# Mutations in a minibinder designed against a BsuPI domain-containing protein

The target was a bacterial intracellular proteinase inhibitor BsuPI domain-containing protein.

Target sequence: MNIMLFLGFLTFLYGSDNNQDLLEIDLRERLVNDNQIRIVVQIDNNSKREISKLDGFLLQINNKGNVISEKRITFLELADGVLKPKKSVSKFIVFPLNQTRPDRYEFYVGKVRFRNDYRVYTYHPAIGFYRVD

Starting binder sequence: MSAEEAIKDFMYFMIFLVDDEKLRKKLEEVLDDKIEEFVKKYENEGPKSAASEIASIILSVLFESDVDKKLGKIFFKLAEKYAEKLEKEEEEQ

Backbone model:
């Protein structure tokens, strides 16, 4: 090893950035048919708090870089319960499929509220949660 | 992340804090035409200068619509926090 392998092993275990995103956002594309594509947005709650309201916008961006559609996605409202720590929520939007040049898709969080908290936040991976009310 | 990517990411993050769809569309039009200008500002003056300019233009558009003064402070603070993260990442490389 002994010390070199041990240090290498510790680096491997803790080598990734431990400042992971408090919300993990994943977009998946799934063809529905020749003319339609489904974009699934999954949000993982990696925070220690229960989320009671969560929404955002899914953008369709053409090959020229222009936003051609924006769709609000509401993941949670008051009646839907909460998104607990270490749990995930998913929603999807279906778009027309561009046969010539594929579109790109991006998602931006809008508003976030935590259980038993009147404050309204937004979220971005570079910032974390930030109060906006 | 490239300057252009960071600028577009921040632009759309800020735009989608605005609830009114017509204002969002106007912001998209105004800001998309200025992306090259923002990239130059980022490269020449740094990410804080570019992000602050974006926030300033957004506020100019929203001011025509009697948007709350409180929202203005929020946008500039978000620009500052975003730029601080980018500057930290550049220093670590």
């Amino acid at each position: 090893m002994n010390i070199m392998l041990f240090l290498g092993f510790l680096t491997f275990l803790y080598g990734s950035d431990n400042n992971q995103d408090l919300l993990e956002i994943d977009l998946r594309e799934r063809l529905v048919n020749d003319n339609q594509i489904r974009i699934v947005v999954q949000i993982d709650n990696n925070s220690k708090r229960e989320i009671s309201k969560l929404d955002g916008f899914l953008l369709q961006i053409n090959n020229k870089g222009n936003v051609i559609s924006e769709k609000r996605i509401t993941f949670l409202e008051l009646a839907d319960g909460v998104l607990k720590p270490k749990k995930s929520v998913s929603k999807f939007i279906v778009f027309p499929l561009n046969q010539t040049r594929p579109d790109r898709y991006e998602f931006y969080v809008g508003k976030v509220r935590f259980r038993n908290d009147y404050r309204v936040y937004t979220y971005h991976p570079a910032i974390g949660f930030y109060r906006v009310d | 992340m490239s300057a252009e990517e960071a600028i577009k990411d921040f632009m759309y993050f800020m735009i989608f804090l605005v609830d009114d769809e017509k204002l969002r569309k106007k912001l998209e039009e105004v800001l998309d035409d200025k992306i090259e200008e923002f990239v130059k500002k980022y490269e020449n003056e740094g990410p804080k200068s570019a992000a602050s300019e974006i926030a300033s233009i957004i506020l100019s558009v929203l001011f025509e619509s009697d948007v709350d003064k409180k929202l203005g402070k929020i946008f500039f603070k978000l620009a500052e926090k975003y730029a601080e993260k980018l500057e930290k990442e550049e220093e670590e490389q």

All structures and outcomes described here were computed, and none was measured.

## D9→N and Y12→I

In the binder's first helix, D9 hydrogen-bonded to target H124, and Y12 lay against target L59, V67 and Y108. The variant carrying D9→N and Y12→I was predicted to bind worse and was discarded. The binder settled in a different position, with N9 bonded to target Y108 and H124 and I12 touching only Y108. The shorter side chain at position 12 may have left too much surface uncovered, although the mutations were not separated.

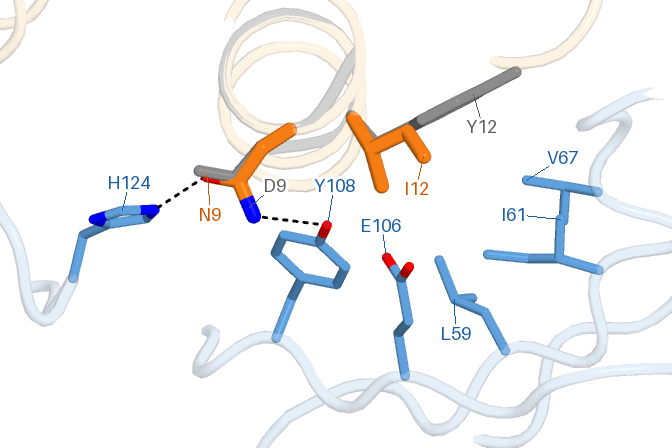
Y12→I and D9→N near target L59, V67, Y108 and H124, with the old binder overlaid on the new pose (old side chains gray, new ones orange, target residues blue). These views use one predicted model apiece and draw its polar contacts as dashes; a bond that most other predictions lack is treated as absent in the text.

## F16→H

Binder F16, also in helix 1, rested against target F57, L59 and E70. With F16→H, the design was predicted to bind better and became the parent sequence. Histidine kept those neighbors and added a hydrogen bond to E70. A ring with a polar edge probably suited this mixed hydrophobic and acidic patch, since phenylalanine cannot donate such a bond.

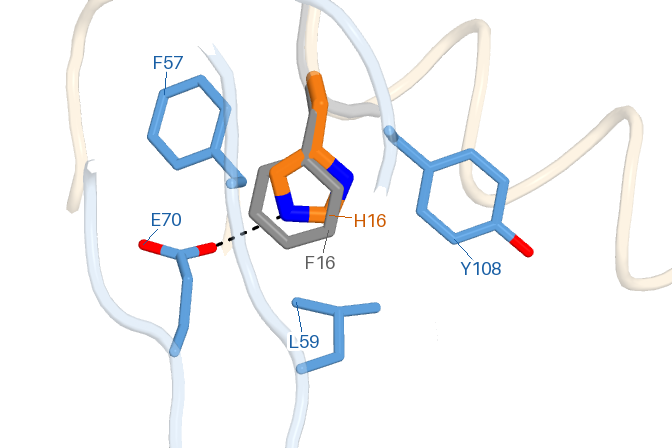
F16→H with target F57, L59, E70 and Y108.

## D19→L and K77→E

Binder D19, in the loop after helix 1, formed a salt bridge with target K111, while K77 in helix 4 leaned on target Y130. Combining D19→L with K77→E gave a variant predicted to bind much worse, and neither mutation was kept. L19 still touched K111 but could not pair with its charge, whereas E77 stayed against Y130 and hydrogen-bonded to it. The lost salt bridge was the likelier cause.

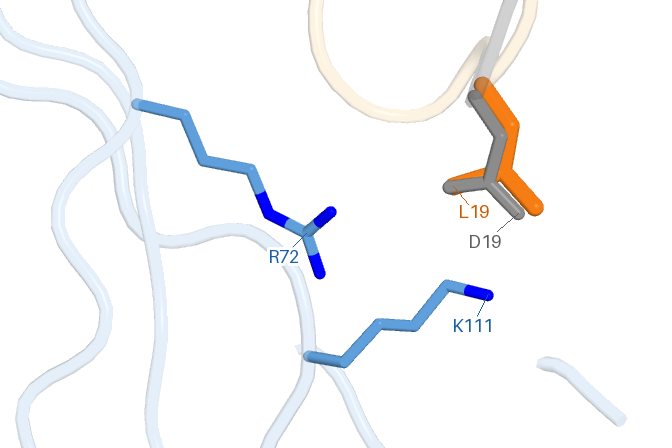
D19→L with target R72 and K111.

## L17→M

Near the end of helix 1, binder L17 contacted target T122. The L17→M variant was predicted to bind worse, so leucine stayed. M17 reached target V132 as well as T122, binder H16 gained contact with target Y108, and a backbone hydrogen bond linked binder D19 to target R72. These added contacts did not explain the decline.

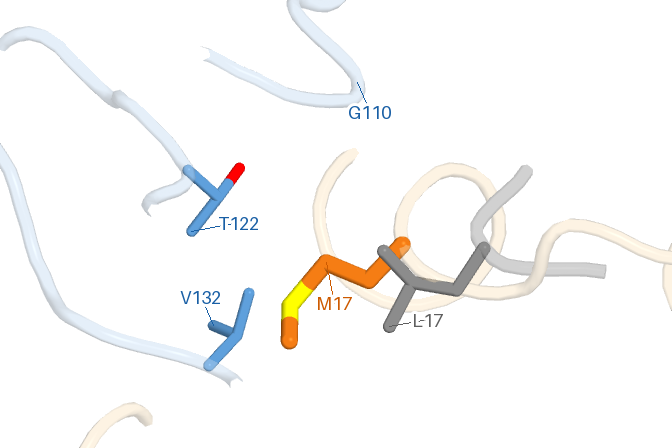
L17→M with target G110, T122 and V132.

## R24→Y and Y82→I

Binder R24 in helix 2 lay against target F57 and formed a salt bridge with E70, close to the positively charged R72. Binder Y82 in helix 4 covered target H124, A126 and I127. Together, R24→Y and Y82→I were predicted to bind far worse and were dropped. The complex could not be modelled reliably. Removal of either the charge or the aromatic ring might have been responsible.

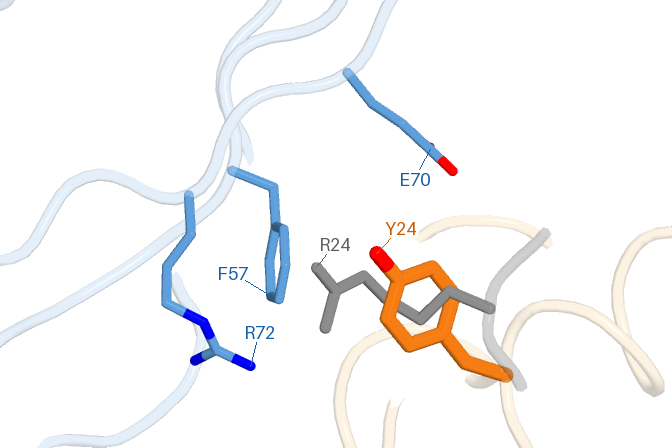
R24→Y with target F57, E70 and R72.

## L17→Y and Y82→W

The mutations L17→Y and Y82→W enlarged the binder side chains facing target T122 and target H124, A126 and I127, respectively. This variant was predicted to bind much worse, and the parent sequence was retained. No dependable binding arrangement emerged. Crowding by one or both larger rings was possible but could not be confirmed.

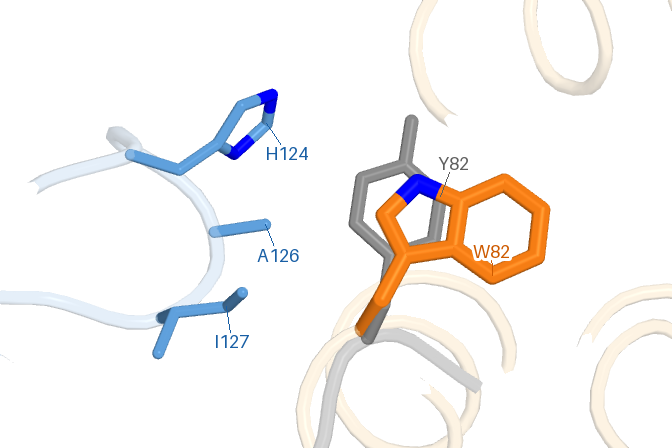
Y82→W with target H124, A126 and I127.

## D9→R and K81→I

Binder D9 was hydrogen-bonded to target H124, and K81 in helix 4 ran along target I127 and Y130. The variant with D9→R and K81→I was predicted to bind worse and was set aside. I81 preserved the lysine's contacts, but R9 only grazed target Y108, and binder Y82 parted from target I127. Loss of the bond to H124 offered a plausible explanation, though either mutation could have contributed.

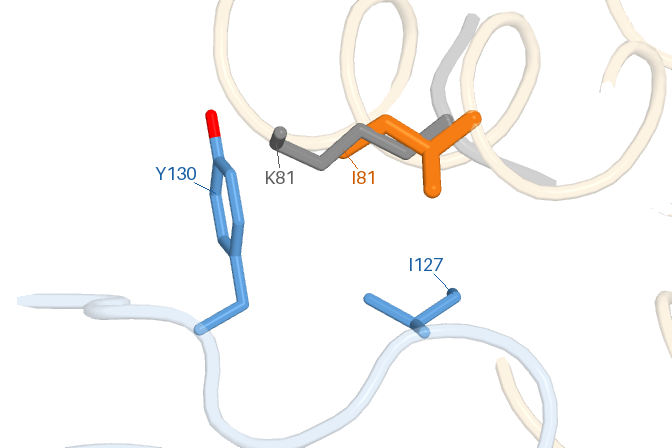
K81→I with target I127 and Y130.

## F13→Q

From helix 1, binder F13 nestled among target Y108, T122, H124 and I127. On its own, F13→Q produced a design predicted to bind far worse, and it was not carried forward. The binder's placement became uncertain. A flexible, polar glutamine presumably could not replace the broad nonpolar face that phenylalanine offered these residues.

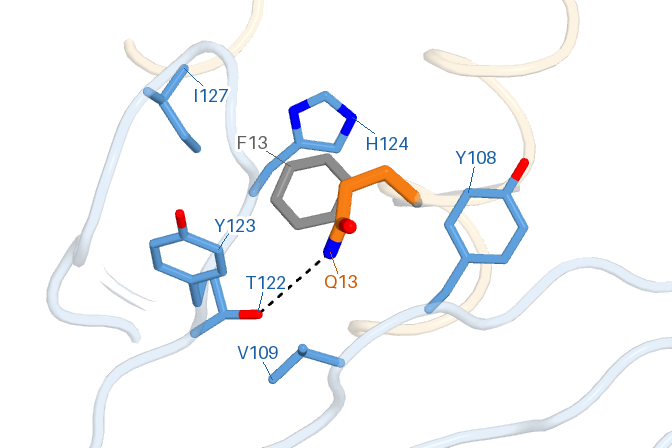
F13→Q with target Y108, T122, H124 and I127.

## K25→M and L78→H

Binder K25 in helix 2 had only marginal contact with target E70, whereas L78 in helix 4 sat against target I127 and Y130. With K25→M and L78→H, the binder was predicted to bind much worse, leaving the parent sequence unchanged. There was no trustworthy model of the contacts. Placing a polar ring on a hydrophobic patch made L78→H the stronger suspect, but it was not tested alone.

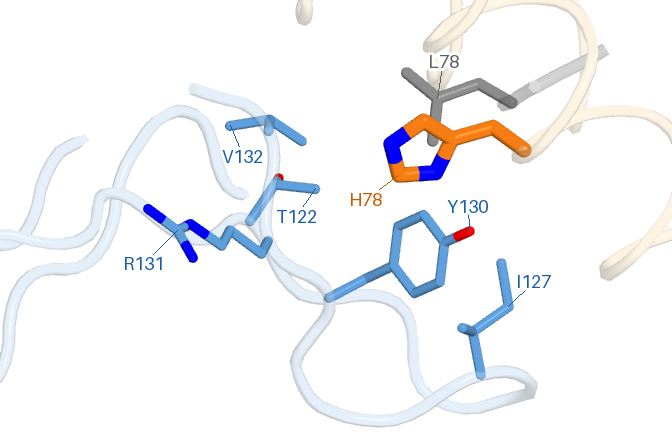
L78→H with target T122, I127, Y130 and V132.

## Y82→D

The single mutation Y82→D replaced the binder ring that covered target H124, A126 and I127. The result was predicted to bind far worse and was rejected. No well-defined complex was obtained. Aspartate is short and charged, and probably could neither cover this largely nonpolar surface nor tolerate burial against it.

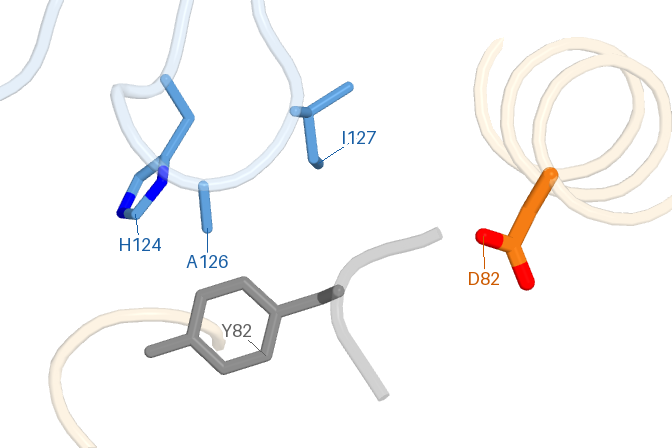
Y82→D with target H124, A126 and I127, the variant overlaid on the earlier design's pose.

## K8→R and Y12→R

In helix 1, binder K8 scarcely reached target Y108, and Y12 contacted target L59, V67 and Y108. The variant combining K8→R and Y12→R was predicted to bind better and became the new parent sequence. Both arginines hydrogen-bonded to the backbone of target G65. R12 also lay along target L59, I61 and Y108 and formed a salt bridge with E106, despite the positive R104 nearby. Binder D9 gained a hydrogen bond to target Y108.

Arginine's long stem can cover nonpolar surface while its tip makes polar bonds. That reach might explain why position 12 accepted arginine when the isoleucine variant had fared poorly, although the gain belonged to the pair.

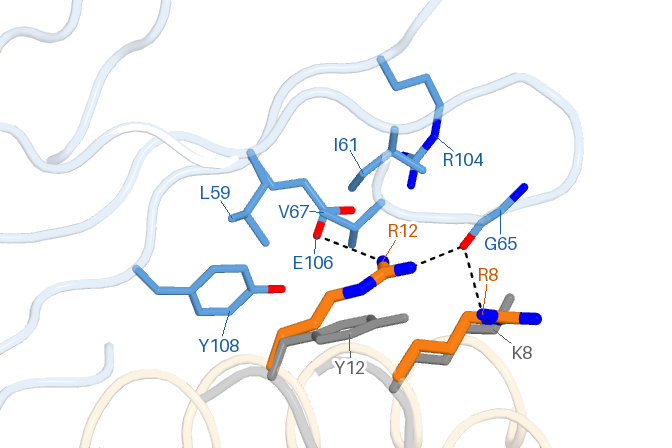
Y12→R and K8→R with target L59, I61, G65, R104, E106 and Y108.

## I74→V and E89→L

Binder I74 in helix 4 touched target Y130 and V132, while E89, farther along that helix, had no lasting contact with the target. Introducing I74→V and E89→L yielded a design predicted to bind better, which was adopted as the parent sequence. V74 kept the same partners, and L89 remained off the interface. The contacts did not account for the improvement or show which mutation supplied it.

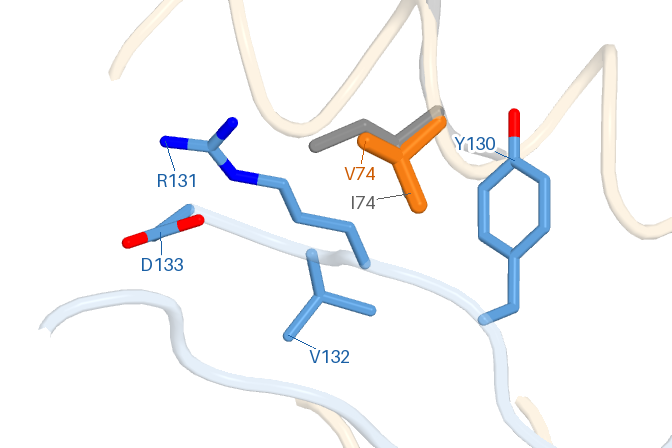
I74→V with target Y130 and V132.

## D9→L and E28→F

Binder D9 now hydrogen-bonded to both target Y108 and H124, and E28 in helix 2 touched target V67. The D9→L, E28→F variant was predicted to bind much worse and was discarded. F28 stayed against V67, but L9 merely brushed target E106 and Y108. Binder R8 gained packing against target G65, and binder Y82 lost target A126. Leucine's side chain cannot form hydrogen bonds, which probably mattered, though a cost from F28 was not excluded.

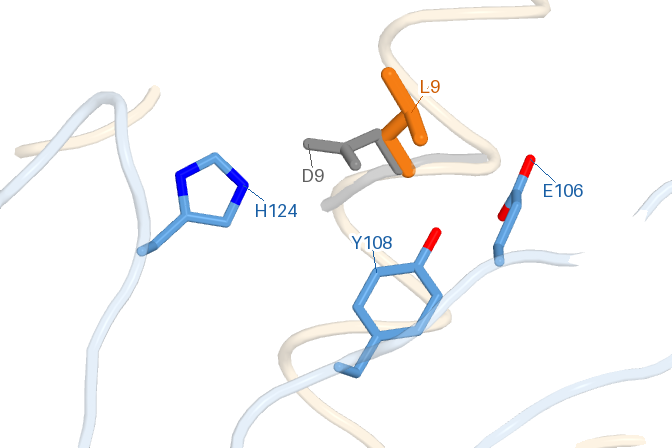
D9→L with target E106, Y108 and H124.

## Y82→L

Binder Y82 still spanned target H124, A126 and I127 when Y82→L was tried alone. This design was predicted to bind worse, so tyrosine was retained. The binder moved on the target, and L82 touched H124 and I127 but not A126. Binder F13 also lost target I127, and binder K77 lost target Y130. Hydrophobicity alone seemed insufficient here, and tyrosine's size and flat shape may have helped seat the neighboring residues.

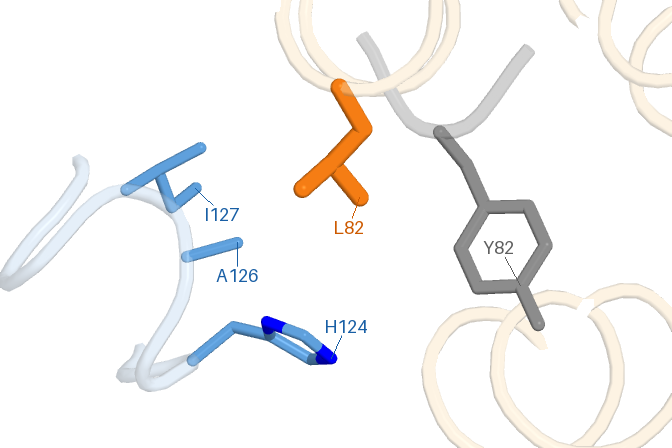
Y82→L with target H124, A126 and I127.

## F13→Q and R24→I

Binder F13 sat among target Y108, T122, H124 and I127, and R24 lay against target F57 and E70, forming a salt bridge with the latter. When F13→Q was paired with R24→I, the variant was predicted to bind far worse and was dropped. In the displaced complex, Q13 touched Y108 and hydrogen-bonded to H124 but lost T122 and I127, while I24 kept only F57. Binder D9 lost its hydrogen bonds, and binder R8 bonded to target N66 instead of the G65 backbone. Because F13→Q had been damaging alone, the cost of R24→I remained unclear.

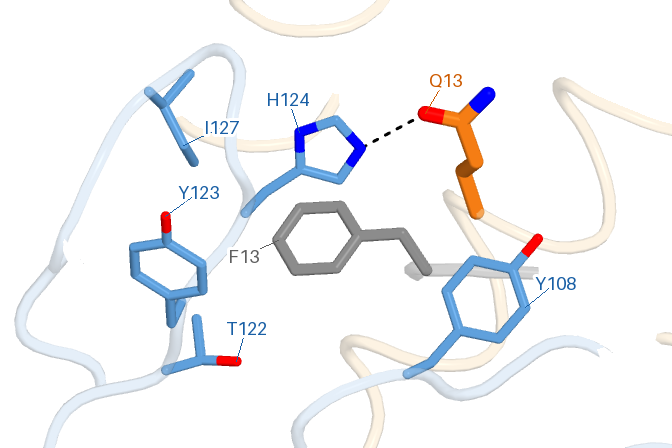
F13→Q with target Y108, T122, H124 and I127.

## K48→R and K77→E

Binder K48 in helix 3 made no persistent contact with the target, and K77 rested on target Y130. With K48→R and K77→E, the design was predicted to bind about as well as the parent sequence, which was kept. R48 stayed away from the interface, and E77 lay against Y130 with an added hydrogen bond. This tolerance pointed to D19→L as the source of the earlier large decline, although the parent sequence had since changed.

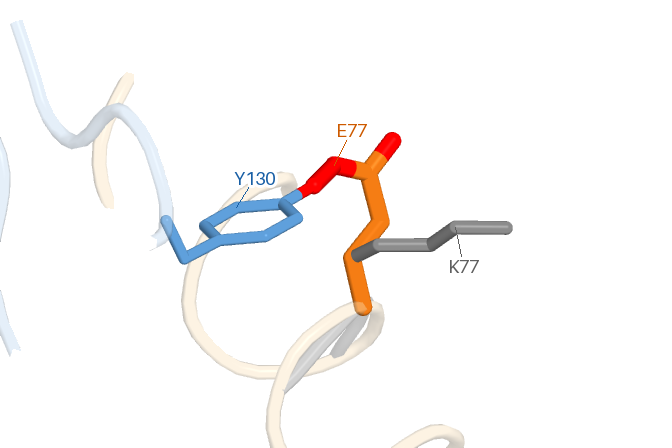
K77→E with target Y130.

## F63→Q and K77→E

Here K77→E, at the binder's contact with target Y130, accompanied F63→Q, at a helix 3 position that did not engage the target. Predicted binding was essentially unchanged, and the mutations were not adopted. Q63 gained no stable partner on the target, and E77 again touched and bonded to Y130. The extra bond may have been worth little more than the bonds to water it replaced.

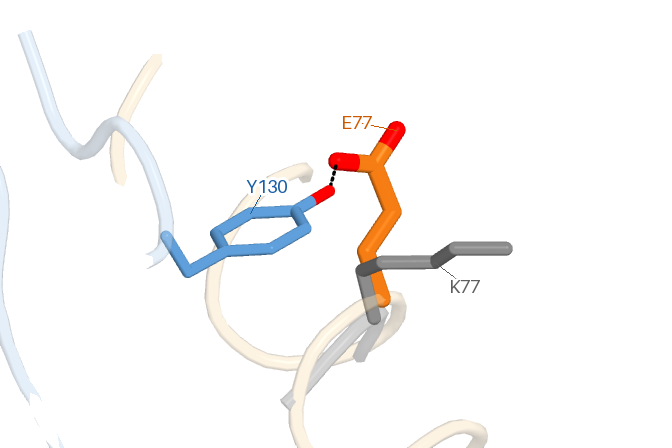
K77→E beside target Y130.

## F13→Y and L17→K

Binder F13 and L17, a helical turn apart, both touched target T122, and F13 also met target Y108, H124 and I127. The variant bearing F13→Y and L17→K was predicted to bind much worse and was rejected. Y13 lost T122, while K17 kept it and hydrogen-bonded to both T122 and the backbone of target V109. Binder H16, L78 and Y82 lost their packing against target E70, I127 and A126, respectively. The new bonds probably could not repay the disturbed packing and the cost of confining a charge, but neither mutation was isolated.

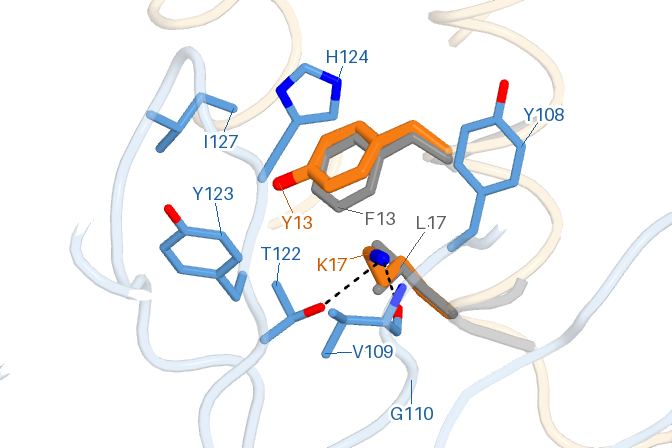
F13→Y and L17→K with target Y108, V109, T122, H124 and I127.

## D33→G and K77→E

Binder D33 in helix 2 lacked a consistent target contact, whereas K77 adjoined target Y130. The combination of D33→G and K77→E was predicted to bind neither better nor worse to any clear degree, so the parent sequence stood. G33 remained outside the interface, and E77 once more lay against Y130 and hydrogen-bonded to it. Position 77 appeared to accept either charge.

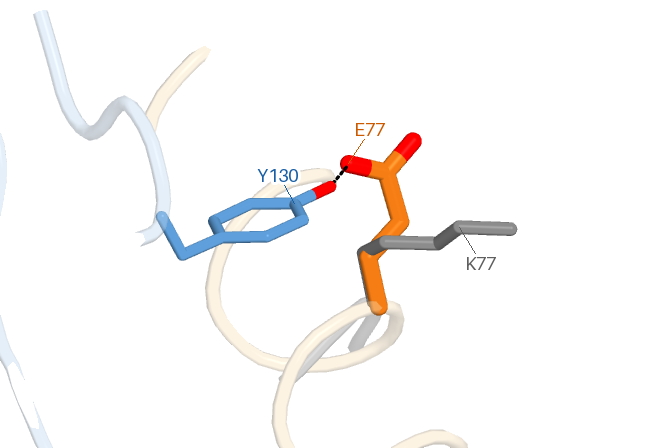
K77→E next to target Y130.

## Final design and target preferences

The best design carried K8→R, Y12→R, F16→H, I74→V and E89→L. It was predicted to bind far better than the starting binder, and its interface was modelled with confidence.

Final binder sequence: MSAEEAIRDFMRFMIHLVDDEKLRKKLEEVLDDKIEEFVKKYENEGPKSAASEIASIILSVLFESDVDKKLGKVFFKLAEKYAEKLEKLEEEQ

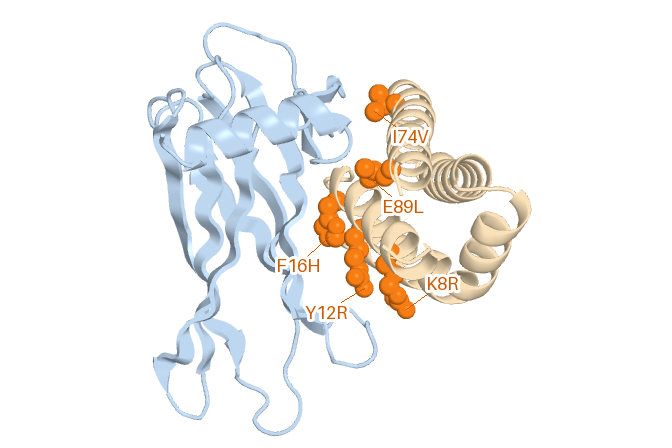
The final complex, with the target pale blue, the binder pale orange and side chains that differ from the start as orange spheres.

The predictions favored a largely nonpolar center, with binder F13 among target Y108, T122, H124 and I127, and binder Y82 over target H124, A126 and I127. Leucines were preferred at binder position 17, against target T122, and, less certainly, at position 78, against target I127 and Y130. Binder V74 and the stems of K77 and K81 extended this surface along target Y130.

Around that center, the predictions favored polar side chains with matching partners. The clearest case was binder H16 bonding to target E70. Evidence from paired mutations supported binder R8 and R12 at the target G65 backbone, with R12 also reaching target E106, and binder D9 between target Y108 and H124. It also supported binder D19 opposite target K111 and, more tentatively, binder R24 opposite target E70.

The changes to avoid, according to these predictions, were polar replacements in the center, trading binder Y82 for a smaller side chain, and replacing hydrogen-bonding or salt-bridging residues with hydrophobic ones. Additional contacts did not by themselves ensure better predicted binding.